Antibody binding to a Cetobacterium GrdX family protein

The target is a GrdX family protein from Cetobacterium, possibly a single domain of it, and the binder is an antibody Fv.

Target sequence: MYILITNNPLVNKKYRCMDKIYLKNASLKDVFIQVRDEIHRGANLLTHPLTGGIKPDESPFKSILIQKRSESSLDLESLNIISSAIEVAEKFLRDSCVKKYNANIIKDFQTIDFAMIESGIKSLGGRDGKSL

Starting design: VH: QVQLQESGPGLVKPSQTLSLTCTVSGYPINNKYEWNWIRQHPGKGLEWIGYILTRRYKGYNPSLKSRVTISRDTSKNQFSLKLSSVTAADTAVYYCARSNNYLDYWGQGTLVTVSS VL: DVVMTQSPLSLPVTLGQPASISCRSSQSLLDIDDDTYLEWFQQRPGQSPRLLIYGVSNRASGVPDRFSGSGSGTDFTLKISRVEAEDVGVYYCYQSYGRSYTFGQGTKLEIK

The two are predicted to dock like this:
């Protein structure tokens, strides 16, 4: 069972029927922490939290796909990846000023995040020949 | 049919902590809906207090944020409000309500009076 | 914070006549996909609020078609085409677009 965790309102709207956790107005770090909590409950990452080469202090939006498994065992690979992503986000946020973007730039970041998660979702469907 | 029901003391003394519980039936508290607290002052109308979405992810009214804690207990299918350091200005009917982009179910409300 | 301002605050209406309630937000409630997080609630005397309209113009389940909503951006209107006795109560607009959710002051509808 796939679950989408996102703070991006465009992603929330485009994937209306998908199982998801929509963190309205959340920070990128809040998204990562929610993903870590789900990994502790037995989920594993299907997309990388820092994929796309976008630094945590550049875009305020993040969408991550996880898989909820029937077994409750901890996936150590997913935990290491998300924990590292949280450390990177904390470092960048500590080292930079709060950025304010105009509405057009906000829309561009939302669209970029949507494109990246859409690509990840389509890749899963194409690999097993089944839709999600 | 989803039902929400508020419970807690109807009378609280000034400077104490107001504590309310909302019991949900007909739907499990999970990570899909915002679980809200809203109050209604005599003569002022409705005021949003805050919500809880996940164990950690919450949103609070900025005017109340320093005094508000919202929590949930999924094993009892309940969520709770604590409002610290109350005064007479906190006298209101308190509602719990569920939201997924809009508030679809409301509790019946419970009057809390703050008085010496 | 987004401030929601209703007009009028008191609305006496003759049975069978139309009623109109205005709500203005201090900033636009429109998102990237043109969705608007604006709701209308009815609170009958002695009752909890109930949802009438969501997303500006969509009637909630069980709401009579004499209720309609319209508007965009910052200006919104609730209309009742023919007021009935059961429509007495207080009407609130509400936004859930921002980080803090806010209600209008309420409009008390009464029968003359």
């Amino acid at each position: 069972m796939y679950i989408l965790i996102t703070n991006n309102p465009l992603v929330n709207k485009k994937y209306r029927c998908m199982d998801k956790i929509y963190l309205k107005n959340a920070s990128l770090k809040d998204v990562f922490i929610q993903v870590r909590d789900e990994i502790h409950r037995g989920a594993n990452l299907l997309t990388h939290p820092l994929t796309g080469g976008i630094k945590p202090d550049e875009s305020p939006f993040k969408s991550i796909l996880i898989q909820k498994r029937s077994e409750s065992s901890l996936d150590l690979e997913s935990l290491n990846i998300i924990s590292s992503a949280i450390e990177v986000a904390e470092k960048f946020l500590r080292d930079s000023c709060v950025k304010k973007y105009n509405a057009n730039i906000i829309k561009d970041f939302q669209t970029i995040d949507f494109a990246m998660i859409e690509s990840g979702i389509k890749s899963l469907g194409g690999r097993d020949g089944k839709s999600l | 049919q989803v039902q929400l029901q508020e419970s807690g003391p109807g009378l609280v003394k000034p400077s104490q902590t107001l504590s309310l519980t909302c019991t949900v039936s007909g739907y499990p508290i999970n990570n899909k809906y915002e679980w809200n607290w809203i109050r209604q002052h005599p003569g002022k109308g409705l005021e949003w207090i805050g919500y809880i979405l996940t164990r950690r992810y919450k949103g609070y009214n900025p005017s109340l944020k320093s005094r508000v804690t919202i929590s949930r207990d999924t094993s009892k299918n309940q969520f709770s409000l604590k409002l610290s350091s109350v005064t007479a200005a906190d006298t209101a009917v308190y509602y719990c309500a569920r939201s997924n982009n809009y508030l679809d179910y409301w509790g019946q409300g419970t009057l809390v009076t703050v008085s010496s | 914070d987004v401030v929601m301002t209703q007009s009028p605050l008191s609305l006496p209406v003759t049975l069978g006549q139309p009623a109109s309630i205005s709500c203005r937000s201090s900033q636009s409630l429109l998102d990237i996909d043109d969705d608007t997080y604006l709701e209308w609630f009815q609170q009958r005397p002695g009752q909890s609020p109930r949802l009438l309209i969501y997303g500006v113009s969509n009637r909630a389940s069980g709401v009579p078609d004499r209720f309609s909503g319209s508007g965009s951006g910052t200006d919104f209107t609730l209309k009742i085409s023919r007021v009935e006795a059961e429509d007495v109560g207080v009407y609130y607009c509400y936004q859930s677009y921002g980080r803090s959710y806010t209600f209008g002051q309420g409009t008390k509808l009464e029968i003359k």

H: and L: mark the antibody's heavy and light chains, each numbered sequentially; residues without a prefix belong to the target. Every structure and binding outcome here comes from computation, not experiment.

In the starting design, CDR-H2 lies against Leu23, Ala26 and the helix carrying Asp30, Gln34 and Asp37, while CDR-H1 reaches Asp19, Ile21 and Glu38. CDR-L3 meets the loop at Lys24 and Asn25, and CDR-L1 rests on helical Leu10, Lys13, Lys107 and Gln110. Each design is built on, and compared with, the best so far, called the baseline.

1. What does L:D35S do? Prediction: affinity is essentially unchanged. In CDR-L1, L:Asp35 forms a salt bridge with Lys13, whereas the shorter, neutral serine makes no lasting contact. L:Ile32 gains contact with Ile106, which may compensate, or the bridge may contribute little. The starting design remains the baseline.

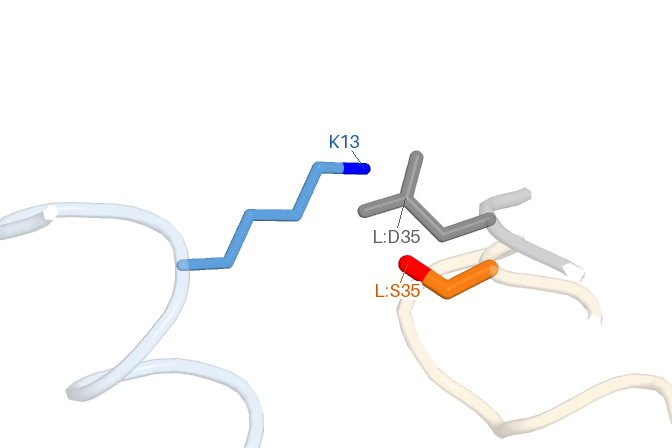
L:D35S beside Lys13, with the old side chain gray, the new one orange and target residues blue. Only one of the repeated predictions is pictured each time, with dashes for its possible hydrogen bonds; the text goes by what most predictions agree on, which may be fewer bonds.

2. How does H:Y51H + H:Y57L + L:I32G + L:R99S fare? Prediction: the modelled interface deteriorates sharply, and the antibody cannot be placed reliably. H:Tyr57 had covered Leu23, Ala26 and Asp30, L:Ile32 had met Leu10, Lys107 and Gln110, L:Arg99 had hydrogen-bonded to Asn25, and H:Tyr51 had grazed Lys24. Shrinking them together plausibly removes too much contact. The baseline stays.

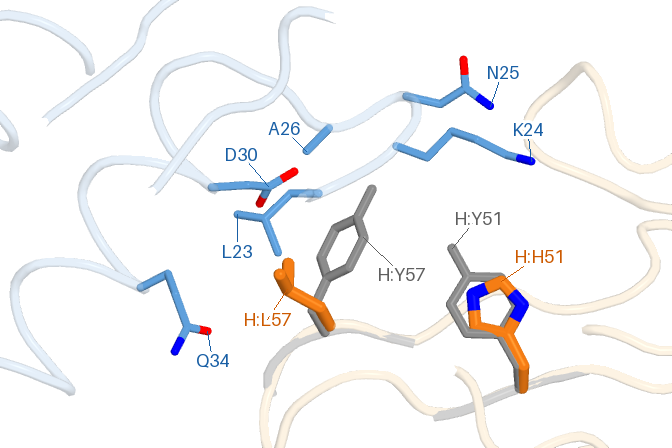
H:Y57L + H:Y51H laid onto the baseline's pose, near Leu23, Lys24, Ala26 and Asp30.

3. What follows from H:Y57D + L:D33R + L:Y97W + L:Y101F? Prediction: affinity decreases greatly. No dependable binding position emerges, so explanations rest on the old contacts. H:Asp57 would bring negative charge toward Asp30, and L:Arg33 positive charge toward Lys13. The CDR-L3 changes alter rings beside Lys24. Repulsion is plausible but not isolated, and none of the changes is kept.

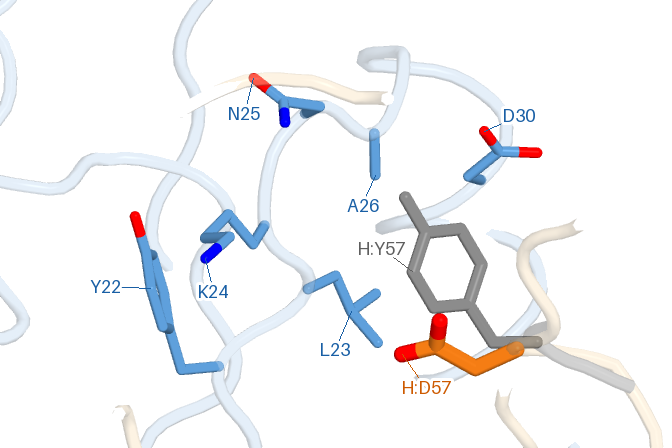
H:Y57D laid onto the baseline's pose, near Leu23, Ala26 and Asp30.

4. What about H:Y57F + L:I32V? Prediction: the modelled interaction gets stronger. H:Phe57 keeps the ring against Leu23, Ala26 and Asp30 but loses tyrosine's hydrogen bonds to the Lys24 and Ala26 backbone, suggesting that the hydroxyl is dispensable. The smaller L:Val32 retains Lys107 and Gln110 and leaves Leu10. These losses do not explain the gain, and neither change can be credited alone. Both enter the baseline.

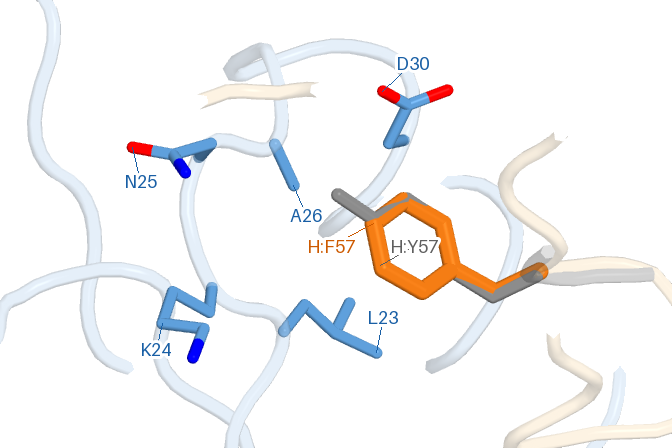
H:Y57F with target residues Leu23 through Ala26 and Asp30.

5. How does L:D33N affect binding? Prediction: affinity increases. L:Asp33 lies against Lys13 and shares a backbone hydrogen bond with it. Asparagine keeps that bond, contacts Leu10 and hydrogen-bonds to Gln110. Its neutral amide can donate as well as accept hydrogen bonds, which probably suits this partly nonpolar spot. The baseline's hydrogen bonds from L:Tyr97 to Asn25 and L:Tyr101 to Lys24 disappear, yet the gain stands and the change is carried forward.

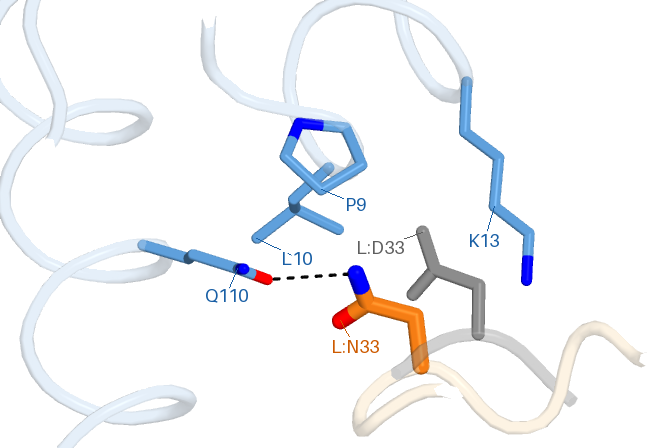
L:D33N among Pro9, Leu10, Lys13 and Gln110.

6. What comes of H:N100G + H:N101D + L:S96T + L:Y97L? Prediction: the modelled interface improves. In CDR-H3, H:Asn101 only brushes Asn12 and Tyr22, but aspartate forms a salt bridge with Arg16; position 100 has no stable contact either way. In CDR-L3, L:Thr96 keeps serine's backbone hydrogen bond to Lys24 and adds a further bond to it. L:Leu97 replaces a marginal tyrosine contact with a backbone hydrogen bond to Asn25. Any of these may help, and all four changes join the baseline.

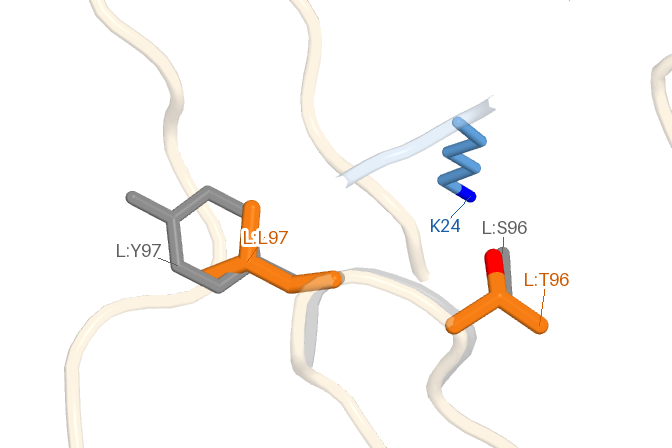
L:S96T + L:Y97L beside Lys24.

7. What happens with H:N31F? Prediction: the modelled interaction gets weaker. H:Asn31 touches Ile21 and hydrogen-bonds to Glu38. Phenylalanine spreads over Ile3, Lys20 and Ile21, but its ring cannot supply that bond. Broader contact apparently does not replace a small polar group here, and the baseline keeps asparagine.

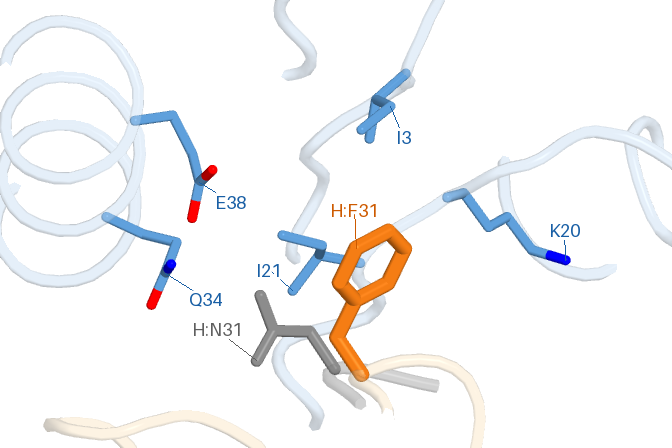
H:N31F with Ile3, Lys20, Ile21 and Glu38.

8. Where does H:R55F + L:G98Q lead? Prediction: affinity holds about level. H:Arg55 pairs with Asp37 but sits near the like-charged Arg41; phenylalanine rests against both, so lost attraction and relieved repulsion may cancel. L:Gln98 gives up glycine's backbone hydrogen bond and only skims Asn25. The bond from H:Asn31 to Glu38 also goes, so it is not always decisive. The baseline stands.

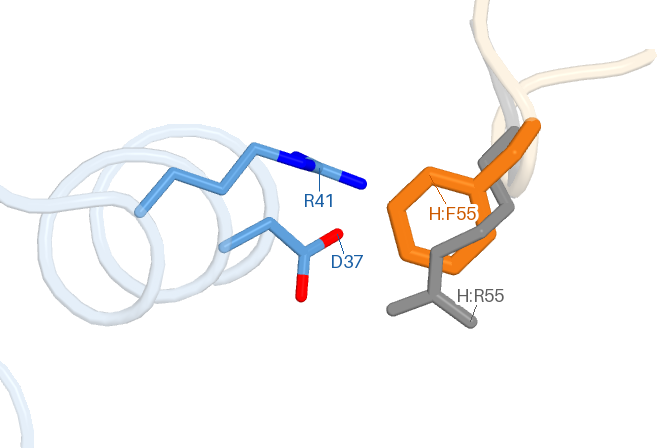
H:R55F beside Asp37 and Arg41.

9. What is the effect of H:N31D + L:V32I? Prediction: affinity decreases. H:Asp31 still touches Ile21 but puts a negative charge beside Glu38, where asparagine made a hydrogen bond. L:Val32 by now contacts Ala103, Ile106 and Lys107; isoleucine trades Ala103 for Gln110. Repulsion is a likely cause, though the return to isoleucine may contribute. Neither change is kept.

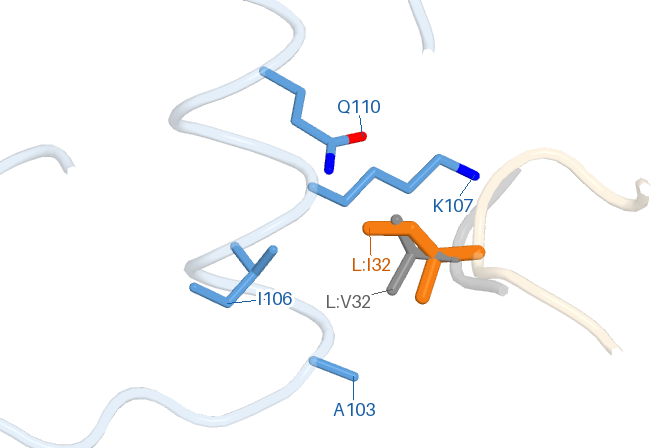
L:V32I against Ala103, Ile106, Lys107 and Gln110.

10. How does H:R56K + H:D101N + L:Y37H + L:L97F compare? Prediction: the modelled interaction gets much weaker, leaving the antibody's placement uncertain. In the baseline, H:Arg56 touches Ile33 and pairs with Asp37, H:Asp101 pairs with Arg16, L:Tyr37 lies against Lys24, and L:Leu97 bonds to Asn25 through the backbone. Neutralizing the aspartate removes Arg16's charge partner, but earlier designs dock with asparagine there, so the other changes probably matter. All are dropped.

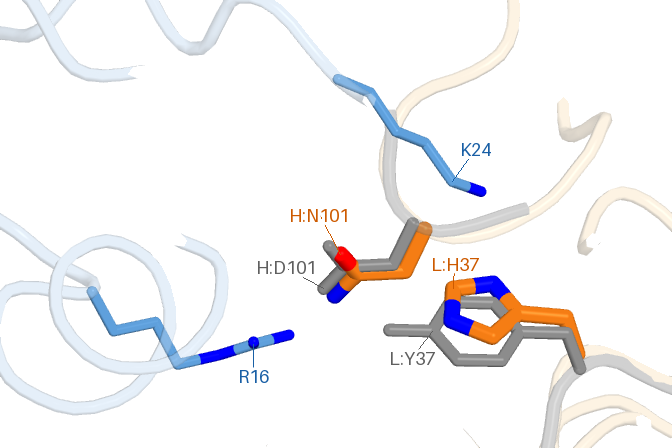
H:D101N + L:Y37H laid onto the baseline's pose, with Arg16 and Lys24.

11. What does H:L53I + H:F57E bring? Prediction: a large decrease in affinity, without a trustworthy docked structure. Both original side chains contact Leu23. Glutamate would replace the ring with a negative charge near Asp30, which seems more disruptive than isoleucine's altered branching, though the two are not separated. The baseline is retained.

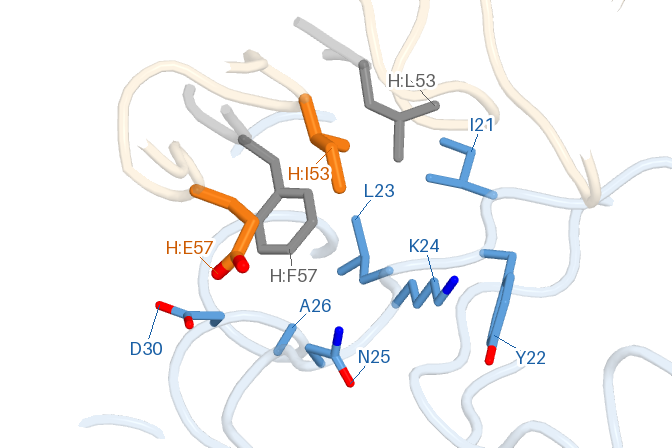
H:F57E + H:L53I with target residues Ile21 through Ala26 and Asp30.

12. And H:L53V? Prediction: the modelled interaction barely shifts. Leucine sits against Leu23, whereas the shorter valine only grazes Tyr22 and Leu23. Meanwhile L:Arg99 gains contact with Asn25. Position 53 seems to tolerate a smaller, branched hydrophobic residue, but without an advantage the baseline keeps leucine.

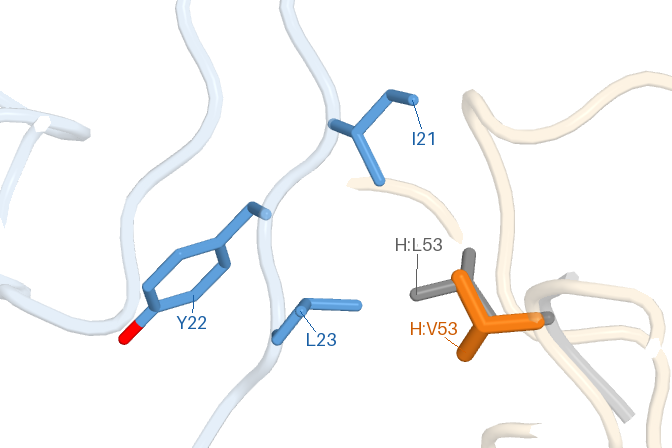
H:L53V near Ile21, Tyr22 and Leu23.

13. What results from H:Y51E? Prediction: the modelled interface deteriorates severely, and no reliable arrangement is found. H:Tyr51 has only slight contact with Lys24, which does not explain so large a loss. Glutamate might seem a good partner for lysine, but the tyrosine may instead support the antibody's own binding surface. Tyrosine stays.

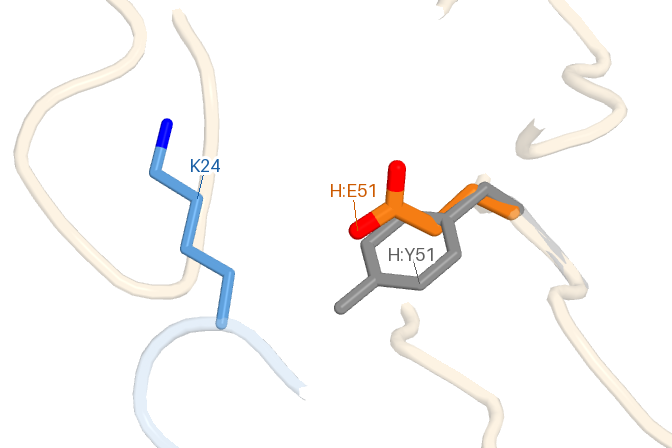
H:Y51E laid onto the baseline's pose, beside Lys24.

14. How does H:Y51W + H:F57K + H:D101P + L:L97F perform? Prediction: affinity decreases steeply, and the binding position is unresolved. Lysine removes the ring covering Leu23, Ala26 and Asp30, and proline removes the charge facing Arg16. Larger side chains at H:51 and L:97 could crowd the Lys24 and Asn25 loop. No single cause can be assigned, and the baseline is unchanged.

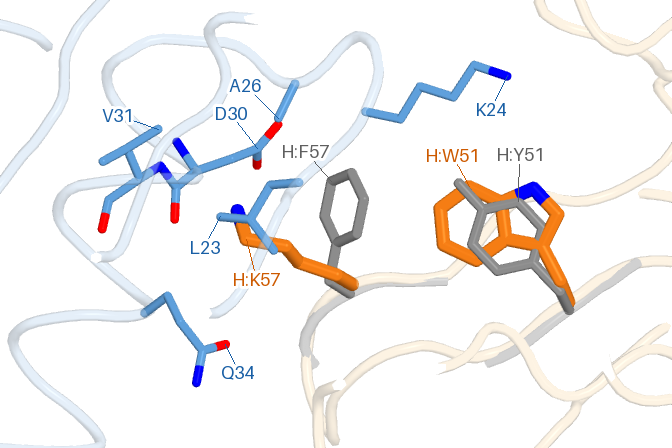
H:F57K + H:Y51W laid onto the baseline's pose, near Leu23, Lys24, Ala26 and Asp30.

15. What does L:D35G + L:L97Y produce? Prediction: the modelled interaction gets weaker. Glycine loses the salt bridge to Lys13, and tyrosine loses leucine's backbone hydrogen bond to Asn25. L:Asp34 gains Pro9, but H:Asn31 loses its Glu38 bond and L:Val32 leaves Ile106. Since serine at L:35 was tolerated earlier, glycine's flexibility or the returning tyrosine may matter more than the missing bridge. Neither change is adopted.

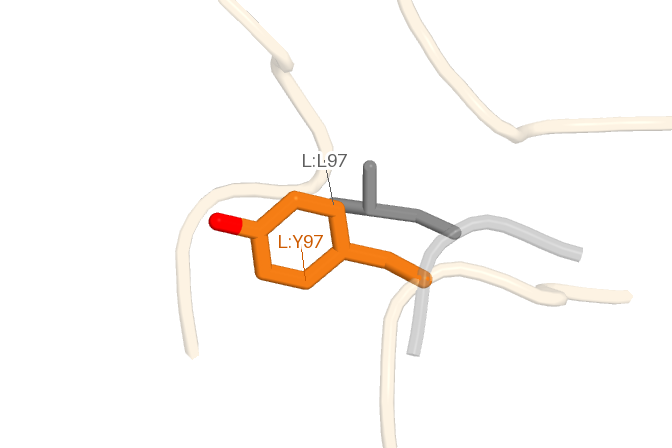
L:L97Y, with no target residue close enough to be drawn.

The best design overall is design 6, whose modelled interface is confident and whose predicted affinity is far above the start's. It carries H:Y57F + H:N100G + H:N101D + L:I32V + L:D33N + L:S96T + L:Y97L.

Final design: VH: QVQLQESGPGLVKPSQTLSLTCTVSGYPINNKYEWNWIRQHPGKGLEWIGYILTRRFKGYNPSLKSRVTISRDTSKNQFSLKLSSVTAADTAVYYCARSGDYLDYWGQGTLVTVSS VL: DVVMTQSPLSLPVTLGQPASISCRSSQSLLDVNDDTYLEWFQQRPGQSPRLLIYGVSNRASGVPDRFSGSGSGTDFTLKISRVEAEDVGVYYCYQTLGRSYTFGQGTKLEIK

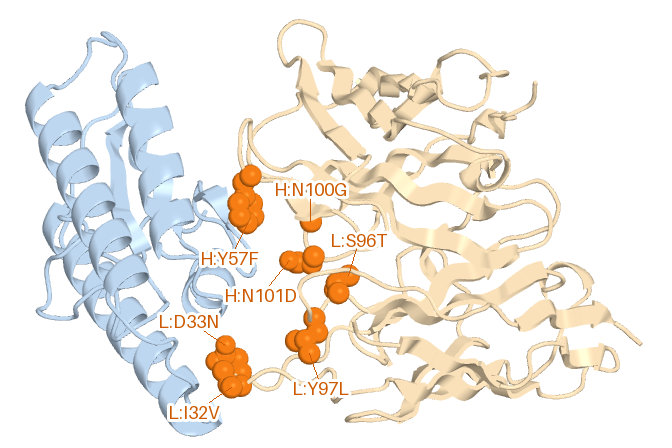
The whole final complex, with the target pale blue, the binder pale orange and side chains that differ from the start as orange spheres.

For this target, the predictions favor an aromatic ring at H:57 over Leu23, Ala26 and Asp30, with tyrosine retained at H:51. Neutral amides suit H:31, beside Glu38, and L:33, between Leu10 and Gln110. These amides and H:Tyr51 are each supported by a single change.

Combined changes favor valine at L:32 against the helix carrying Ile106 and Lys107, aspartate at H:101 facing Arg16, and threonine and leucine at L:96 and L:97 along Lys24 and Asn25. H:Arg56 pairs with Asp37, though its contribution is not isolated. There appears to be some latitude at H:53, H:55, L:35 and L:98.

The predictions argue against glutamate at H:51 and phenylalanine at H:31. Less directly, they also discourage aspartate beside Glu38, arginine facing Lys13, and leucine or a charged side chain in place of the ring at H:57.